# Designing a minibinder for glycine cleavage system H protein

The target is the glycine cleavage system H protein from Sporomusa.

Target sequence: MNSSTWSFPEELLYDTHYQWIKKAGNKVLFGLTPYGLEITGDVLYLSLPSIGTVVDGGGTCGSLEAGKWVGRVYAPVSGKVTNVNEAVLCSPALISRSPYICWFAEIEISQPEELVDLMSAADLRTWLTKDMKANA

Starting binder sequence: DDDDEEEYARRLKLVRRMMKEMAKEELPDAPPEDVIRFYNAAMREFRADPEASLEEMRRRMRRLLERLLQ

The two are predicted to dock like this:
Amino acid sequence: MNSSTWSFPEELLYDTHYQWIKKAGNKVLFGLTPYGLEITGDVLYLSLPSIGTVVDGGGTCGSLEAGKWVGRVYAPVSGKVTNVNEAVLCSPALISRSPYICWFAEIEISQPEELVDLMSAADLRTWLTKDMKANA
Amino acid sequence: DDDDEEEYARRLKLVRRMMKEMAKEELPDAPPEDVIRFYNAAMREFRADPEASLEEMRRRMRRLLERLLQ
């Protein structure tokens, strides 16, 4: 299991788009999990929304390109983007090296009830088992 | 006005290139946390004073690097 060992920090929340979410007061930070990176490969280009953008939870708020693969970045909750991580925009390669440090954006939460739809680390492990069986 | 928006976009592109060059030269082995701090602090400096010359922005970024490196 050396090449595929994933860590899922217990203090984070997770969504069904392979993203991690960190709640801090009325805001969240989010980024891509190591599992998500295994699907995408090395990130070559990342597009994120401008500060001030209003986003809908579960909706597309950016894009991610890795060679011939193109994916979407999803807002984990509804709210307003209050910050974007310039480091990952300028140097997307950082994401592969430290995915749990390389946050994408900060959202000021407008619908806190949406947080109940996010998964704990334990929920994520269960979900990944089901997801892998469904796609096999 | 329109000229100000075009000038802002041009300056932003140049500042991003400057940040990337400085990070590559001065932070090649730094922990990711320090690289992130540099980029985001540098961008905050730019947003607070986007009309500063590129020479002034370079000096401000060098000060940020000095604080990060010690």
């Amino acid at each position: 299991m050396n090449s595929s060992t994933w860590s899922f920090p217990e203090e984070l929340l997770y969504d069904t788009h392979y993203q991690w979410i960190k709640k801090a007061g009325n805001k969240v930070l989010f980024g891509l999990t190591p599992y998500g990176l295994e699907i995408t490969g090395d990130v070559l280009y990342l597009s994120l929304p401008s500060i001030g953008t209003v986003v809908d939870g579960g909706g597309t708020c950016g894009s991610l390109e890795a060679g011939k693969w193109v994916g979407r970045v999803y807002a984990p909750v509804s709210g307003k983007v209050t910050n974007v991580n310039e480091a990952v925009l300028c140097s997307p390669a950082l994401i592969s090296r430290s995915p749990y440090i390389c946050w994408f954006a900060e959202i000021e939460i407008s619908q806190p009830e949406e947080l109940v739809d996010l998964m704990s680390a334990a929920d994520l492990r269960t979900w990944l088992t089901k997801d892998m069986k469904a796609n096999a | 006005d329109d000229d100000d928006e075009e000038e802002y976009a041009r300056r932003l592109k140049l500042v991003r290139r400057m940040m990337k060059e400085m990070a590559k030269e001065e932070l090649p082995d730094a922990p990711p946390e320090d690289v992130i701090r540099f980029y985001n602090a540098a961008m905050r400096e730019f947003r607070a004073d986007p009309e500063a010359s590129l020479e002034e922005m370079r000096r401000r970024m060098r000060r940020l690097l000095e604080r990060l490196l010690q």

Every structure and binding effect here is predicted by computer rather than measured.

1. Q: What does M19Y, in the binder's first helix, do?

A: It is predicted to weaken binding greatly. M19 only grazes target C90, and with tyrosine there the binder cannot be placed reliably on the target. The rigid ring may need more room than the flexible methionine. The starting design remains the incumbent, the best so far.

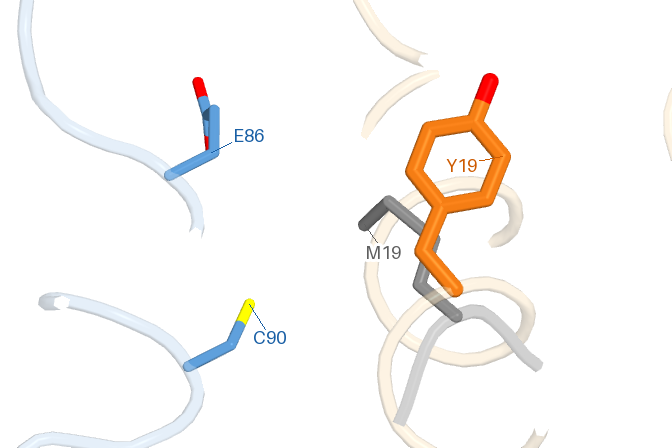
M19Y is shown near target E86 and C90, with the old side chain gray, the new one orange and target residues blue. The close-ups each come from a single predicted structure, whose polar contacts are dashed; the text goes by what most predictions agree on, which may be fewer bonds.

2. Q: How does R47M, in the binder's second helix, fare?

A: Predicted binding is essentially unchanged. R47 brushes target I51 and E86, while methionine makes no lasting contact. The positive charge seems to contribute little in this design, and the incumbent keeps its arginine.

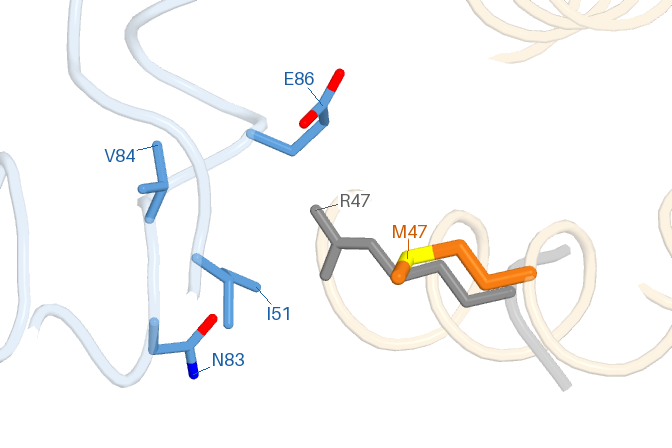
R47M is shown with target I51, N83, V84 and E86.

3. Q: What follows from I36V in binder helix 2?

A: The design ranks higher and becomes the incumbent. I36 rests against target A87, I101 and C102; valine, one carbon smaller, keeps only A87. Elsewhere, binder K20 gains contact with target C90, and binder Y39 loses its hydrogen bond to target S91. The smaller side chain may let the helices settle more comfortably, although the contacts alone do not explain the gain.

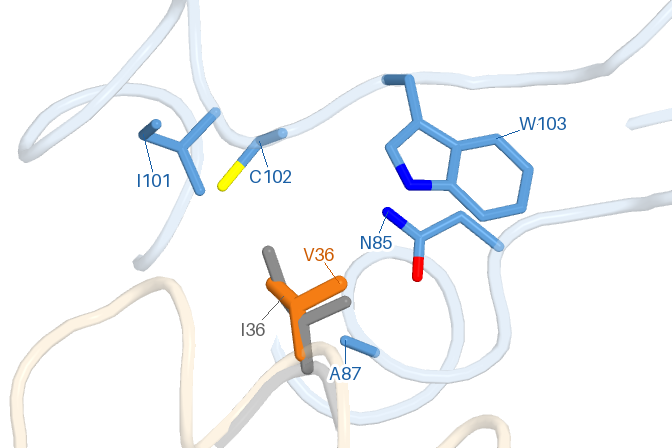
I36V appears among target N85, A87, I101, C102 and W103.

4. Q: What is the effect of P32Q, near the start of binder helix 2?

A: The predicted effect is negative, so proline stays. P32 lies against target S98 and I101, whereas glutamine touches only S98, and binder K20 loses its contact with target C90. A polar amide is probably a poorer partner for the target's isoleucine than proline's nonpolar ring.

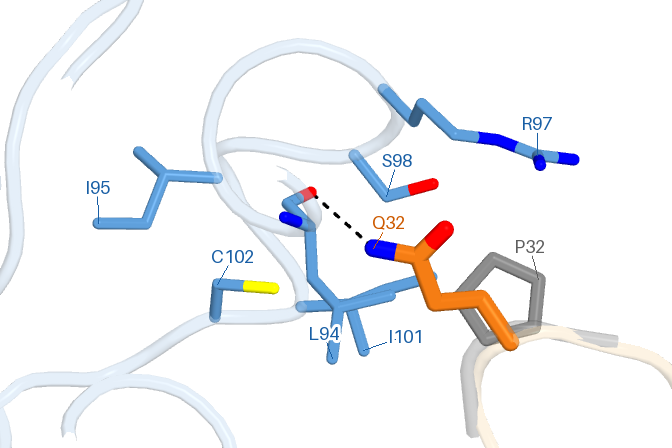
P32Q is shown with target residues including L94, R97, S98 and I101.

5. Q: How does Y39E, in binder helix 2, compare with the incumbent?

A: It ranks far lower and is discarded. Y39 lies across target E86, A87 and C90, but the glutamate variant has no dependable bound arrangement. Likely reasons are the loss of the broad aromatic surface and a new negative charge beside target E86.

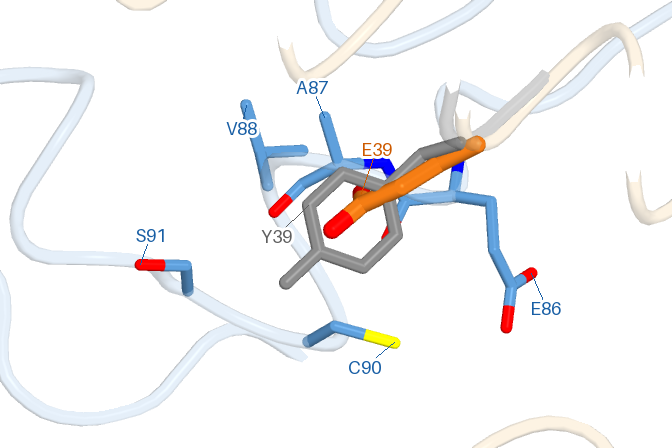
Y39E is overlaid on the earlier design's pose, near target E86, A87, C90 and S91.

6. Q: What happens with M43A, one turn further along that helix?

A: Predicted binding is greatly improved, and the replacement joins I36V in the incumbent. Alanine touches target E86 just as methionine does, and binder R47 now settles against target I51. A methyl group seems to be enough here, and removing the longer side chain may let this end of the helix approach more closely.

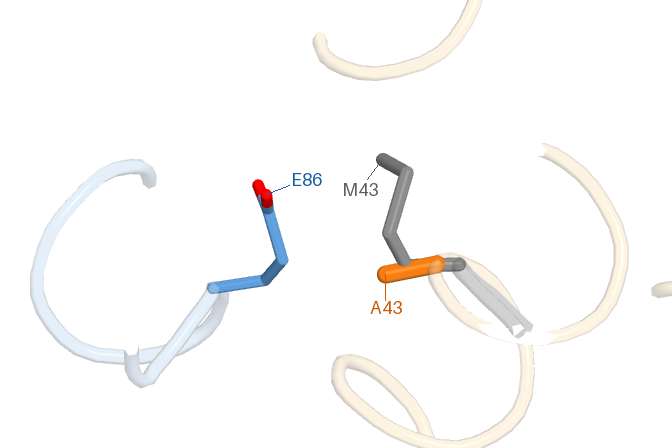
M43A is shown beside target E86.

7. Q: What does A52L, in a binder loop, do?

A: The design ranks about level with the incumbent, which stands. Neither alanine nor leucine makes sustained contact with the target, so the added nonpolar surface apparently finds no partner there.

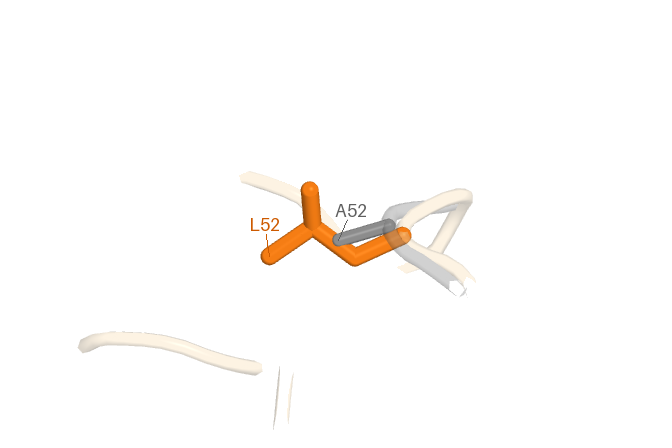
A52L is shown with no target residue close enough to draw.

8. Q: How does E5P, early in binder helix 1, fare?

A: The predicted effect is neutral, and it is not kept. Neither residue engages the target consistently. Proline often breaks helices, but is usually tolerated in their first turn, which may apply here.

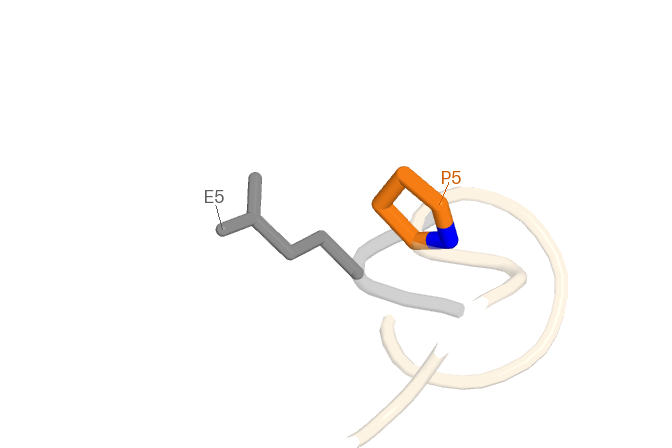
E5P appears with no target residue within drawing range.

9. Q: What comes of D34E in binder helix 2?

A: Predicted binding stays about the same, and the incumbent is retained. The replacement preserves the negative charge and adds one carbon, and neither side chain holds a contact with the target.

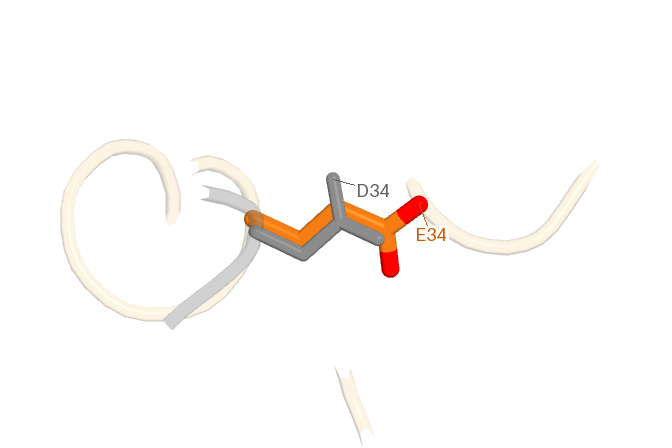
D34E is shown without any nearby target residue.

10. Q: What is the effect of R16V in binder helix 1?

A: It is predicted to diminish binding sharply and is dropped. R16 touches target E86 and C90 and forms a salt bridge with E86; short, uncharged valine reaches only C90. Binder R47 also loses contact with target I51. A new hydrogen bond from binder K20 to the backbone of target C90 does not compensate, which suggests that the salt bridge matters.

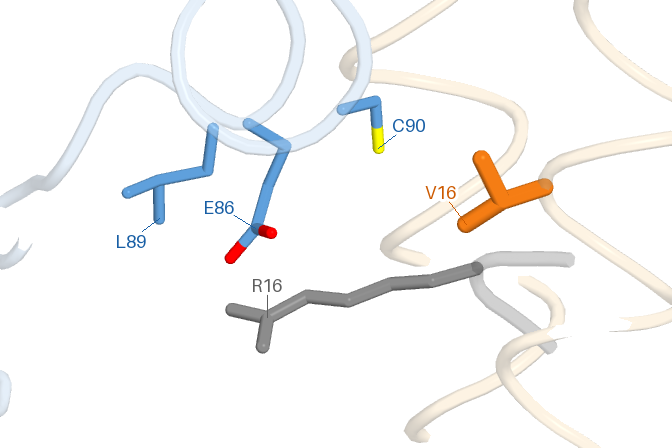
R16V is shown with target E86, L89 and C90.

11. Q: How does N40F, in binder helix 2, compare?

A: The predicted effect is strongly negative, so asparagine stays. N40 hydrogen-bonds to target N85 and to the backbone of target E86. With phenylalanine, no trustworthy complex emerges. Its ring cannot make those bonds and may also crowd the site.

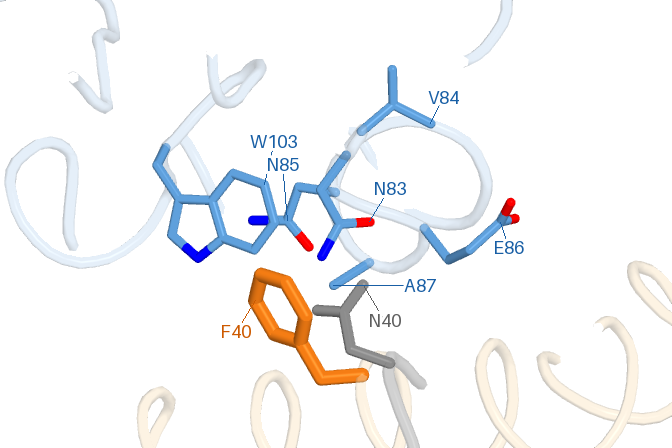
N40F is laid onto the earlier design's pose, near target N85, E86, A87 and W103.

12. Q: What happens with E33W in binder helix 2?

A: Predicted binding is reduced, and the incumbent keeps glutamate. Both side chains lean on target I101, so the contacts do not explain the drop. The large aromatic ring picks up no new target partner.

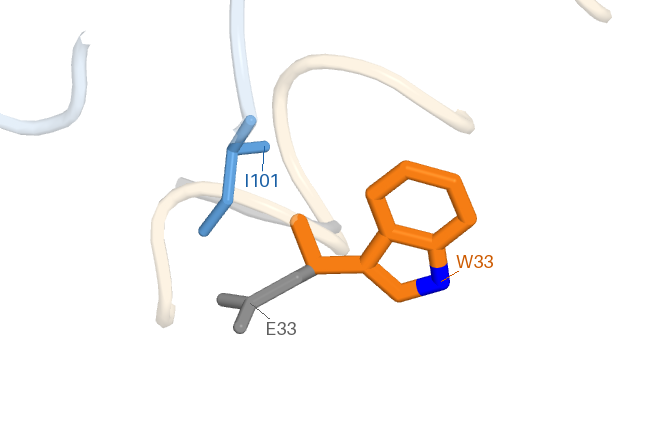
E33W is shown next to target I101.

13. Q: What does N40I do in binder helix 2?

A: It ranks far below the incumbent and is set aside. The binder's position on the target becomes uncertain. Isoleucine is smaller than phenylalanine but equally unable to reproduce asparagine's hydrogen bonds to target N85 and E86. Together, the two replacements point to lost polar bonding more than to size alone.

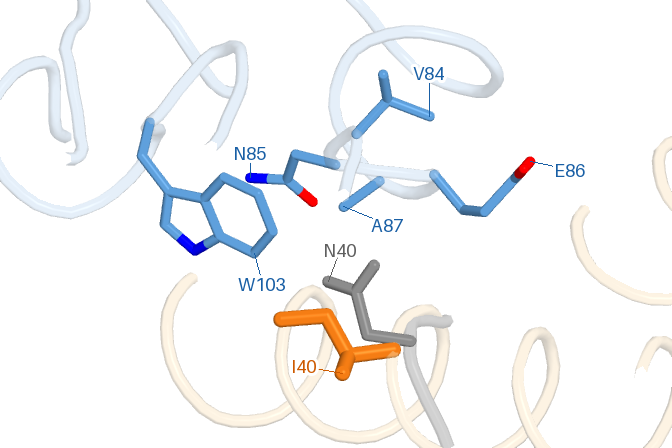
N40I is superimposed on the earlier design's pose, with target V84, N85, E86, A87 and W103.

14. Q: How does Y39K, in binder helix 2, fare?

A: It is predicted to weaken binding severely, and tyrosine stays. The ring's contacts with target E86, A87 and C90 give way to a complex that cannot be modelled with confidence. Lysine could in principle pair with E86, so charge repulsion alone seems insufficient to explain this position's sensitivity. Both this step and step 5 remove the ring.

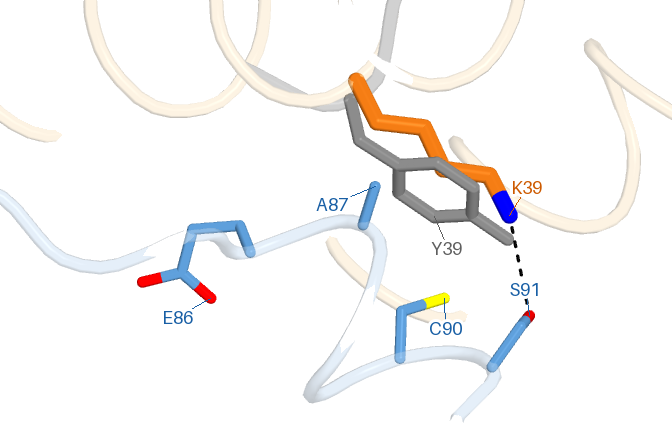
Y39K is shown with target E86, A87, C90 and S91.

15. Q: What follows from P32V in binder helix 2?

A: It is predicted to strengthen binding and is carried into the incumbent. At this stage P32 touches only target S98, while valine reaches target R97, S98 and I101. Set beside glutamine in step 4, this suggests that a compact, branched, nonpolar side chain suits the patch.

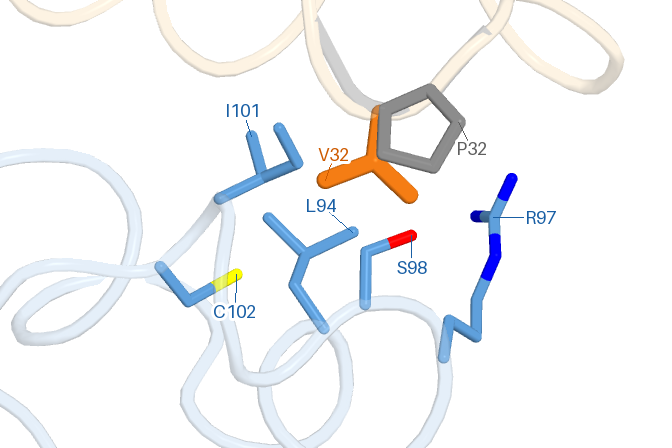
P32V appears with target L94, R97, S98, I101 and C102.

16. Q: What is the effect of Y39D in binder helix 2?

A: Predicted binding is greatly reduced, and the incumbent stands. Tyrosine covers target E86, A87 and C90, whereas the aspartate variant finds no convincing placement. As with glutamate and lysine, exchanging a broad ring for a charge that is costly to bury is the probable cause.

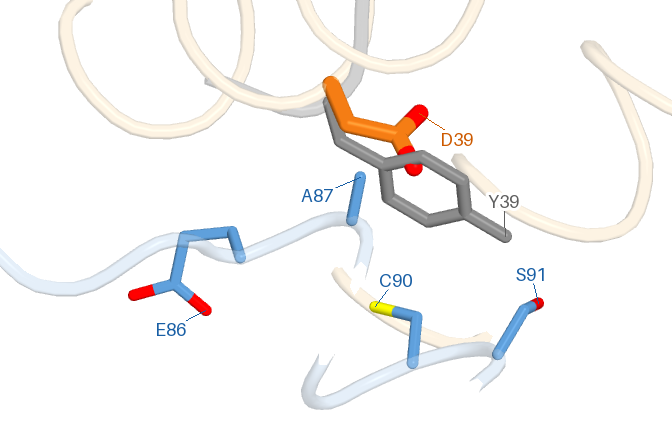
Y39D is shown near target E86, A87, C90 and S91.

The best design overall carries I36V, M43A and P32V, and ranks far higher than the start, with a confidently predicted interface.

Final binder sequence: DDDDEEEYARRLKLVRRMMKEMAKEELPDAPVEDVVRFYNAAAREFRADPEASLEEMRRRMRRLLERLLQ

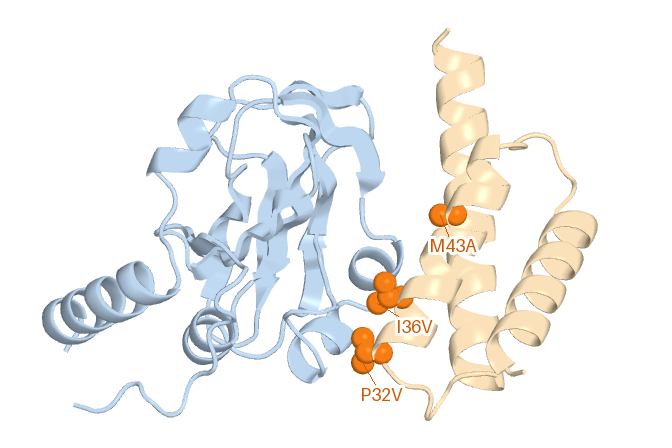
The final complex is shown with the target pale blue, the binder pale orange and the side chains from P32V, I36V and M43A as orange spheres.

The predictions favor a binder that lays helix 2 across target N85, E86, A87 and C90, supported by helix 1. Three binder positions appear to carry the interface: an aromatic ring at Y39, a small hydrogen-bonding amide at N40, and a long positive side chain at R16 that pairs with target E86.

Around these, the predictions favor compact nonpolar binder residues: A43 against target E86, V36 against target A87, and V32 against target R97, S98 and I101. Binder K20, E33, V35 and R47 add contacts with target C90, I101, L94 and I51, respectively, and the backbone of binder A30 hydrogen-bonds to target R97.

To preserve predicted binding, avoid a charge at binder position 39, nonpolar replacements at 40, loss of the salt bridge at 16, large rings at 19 or 33, and glutamine at 32. The replacements tried away from the interface, at 5, 34 and 52, make little predicted difference.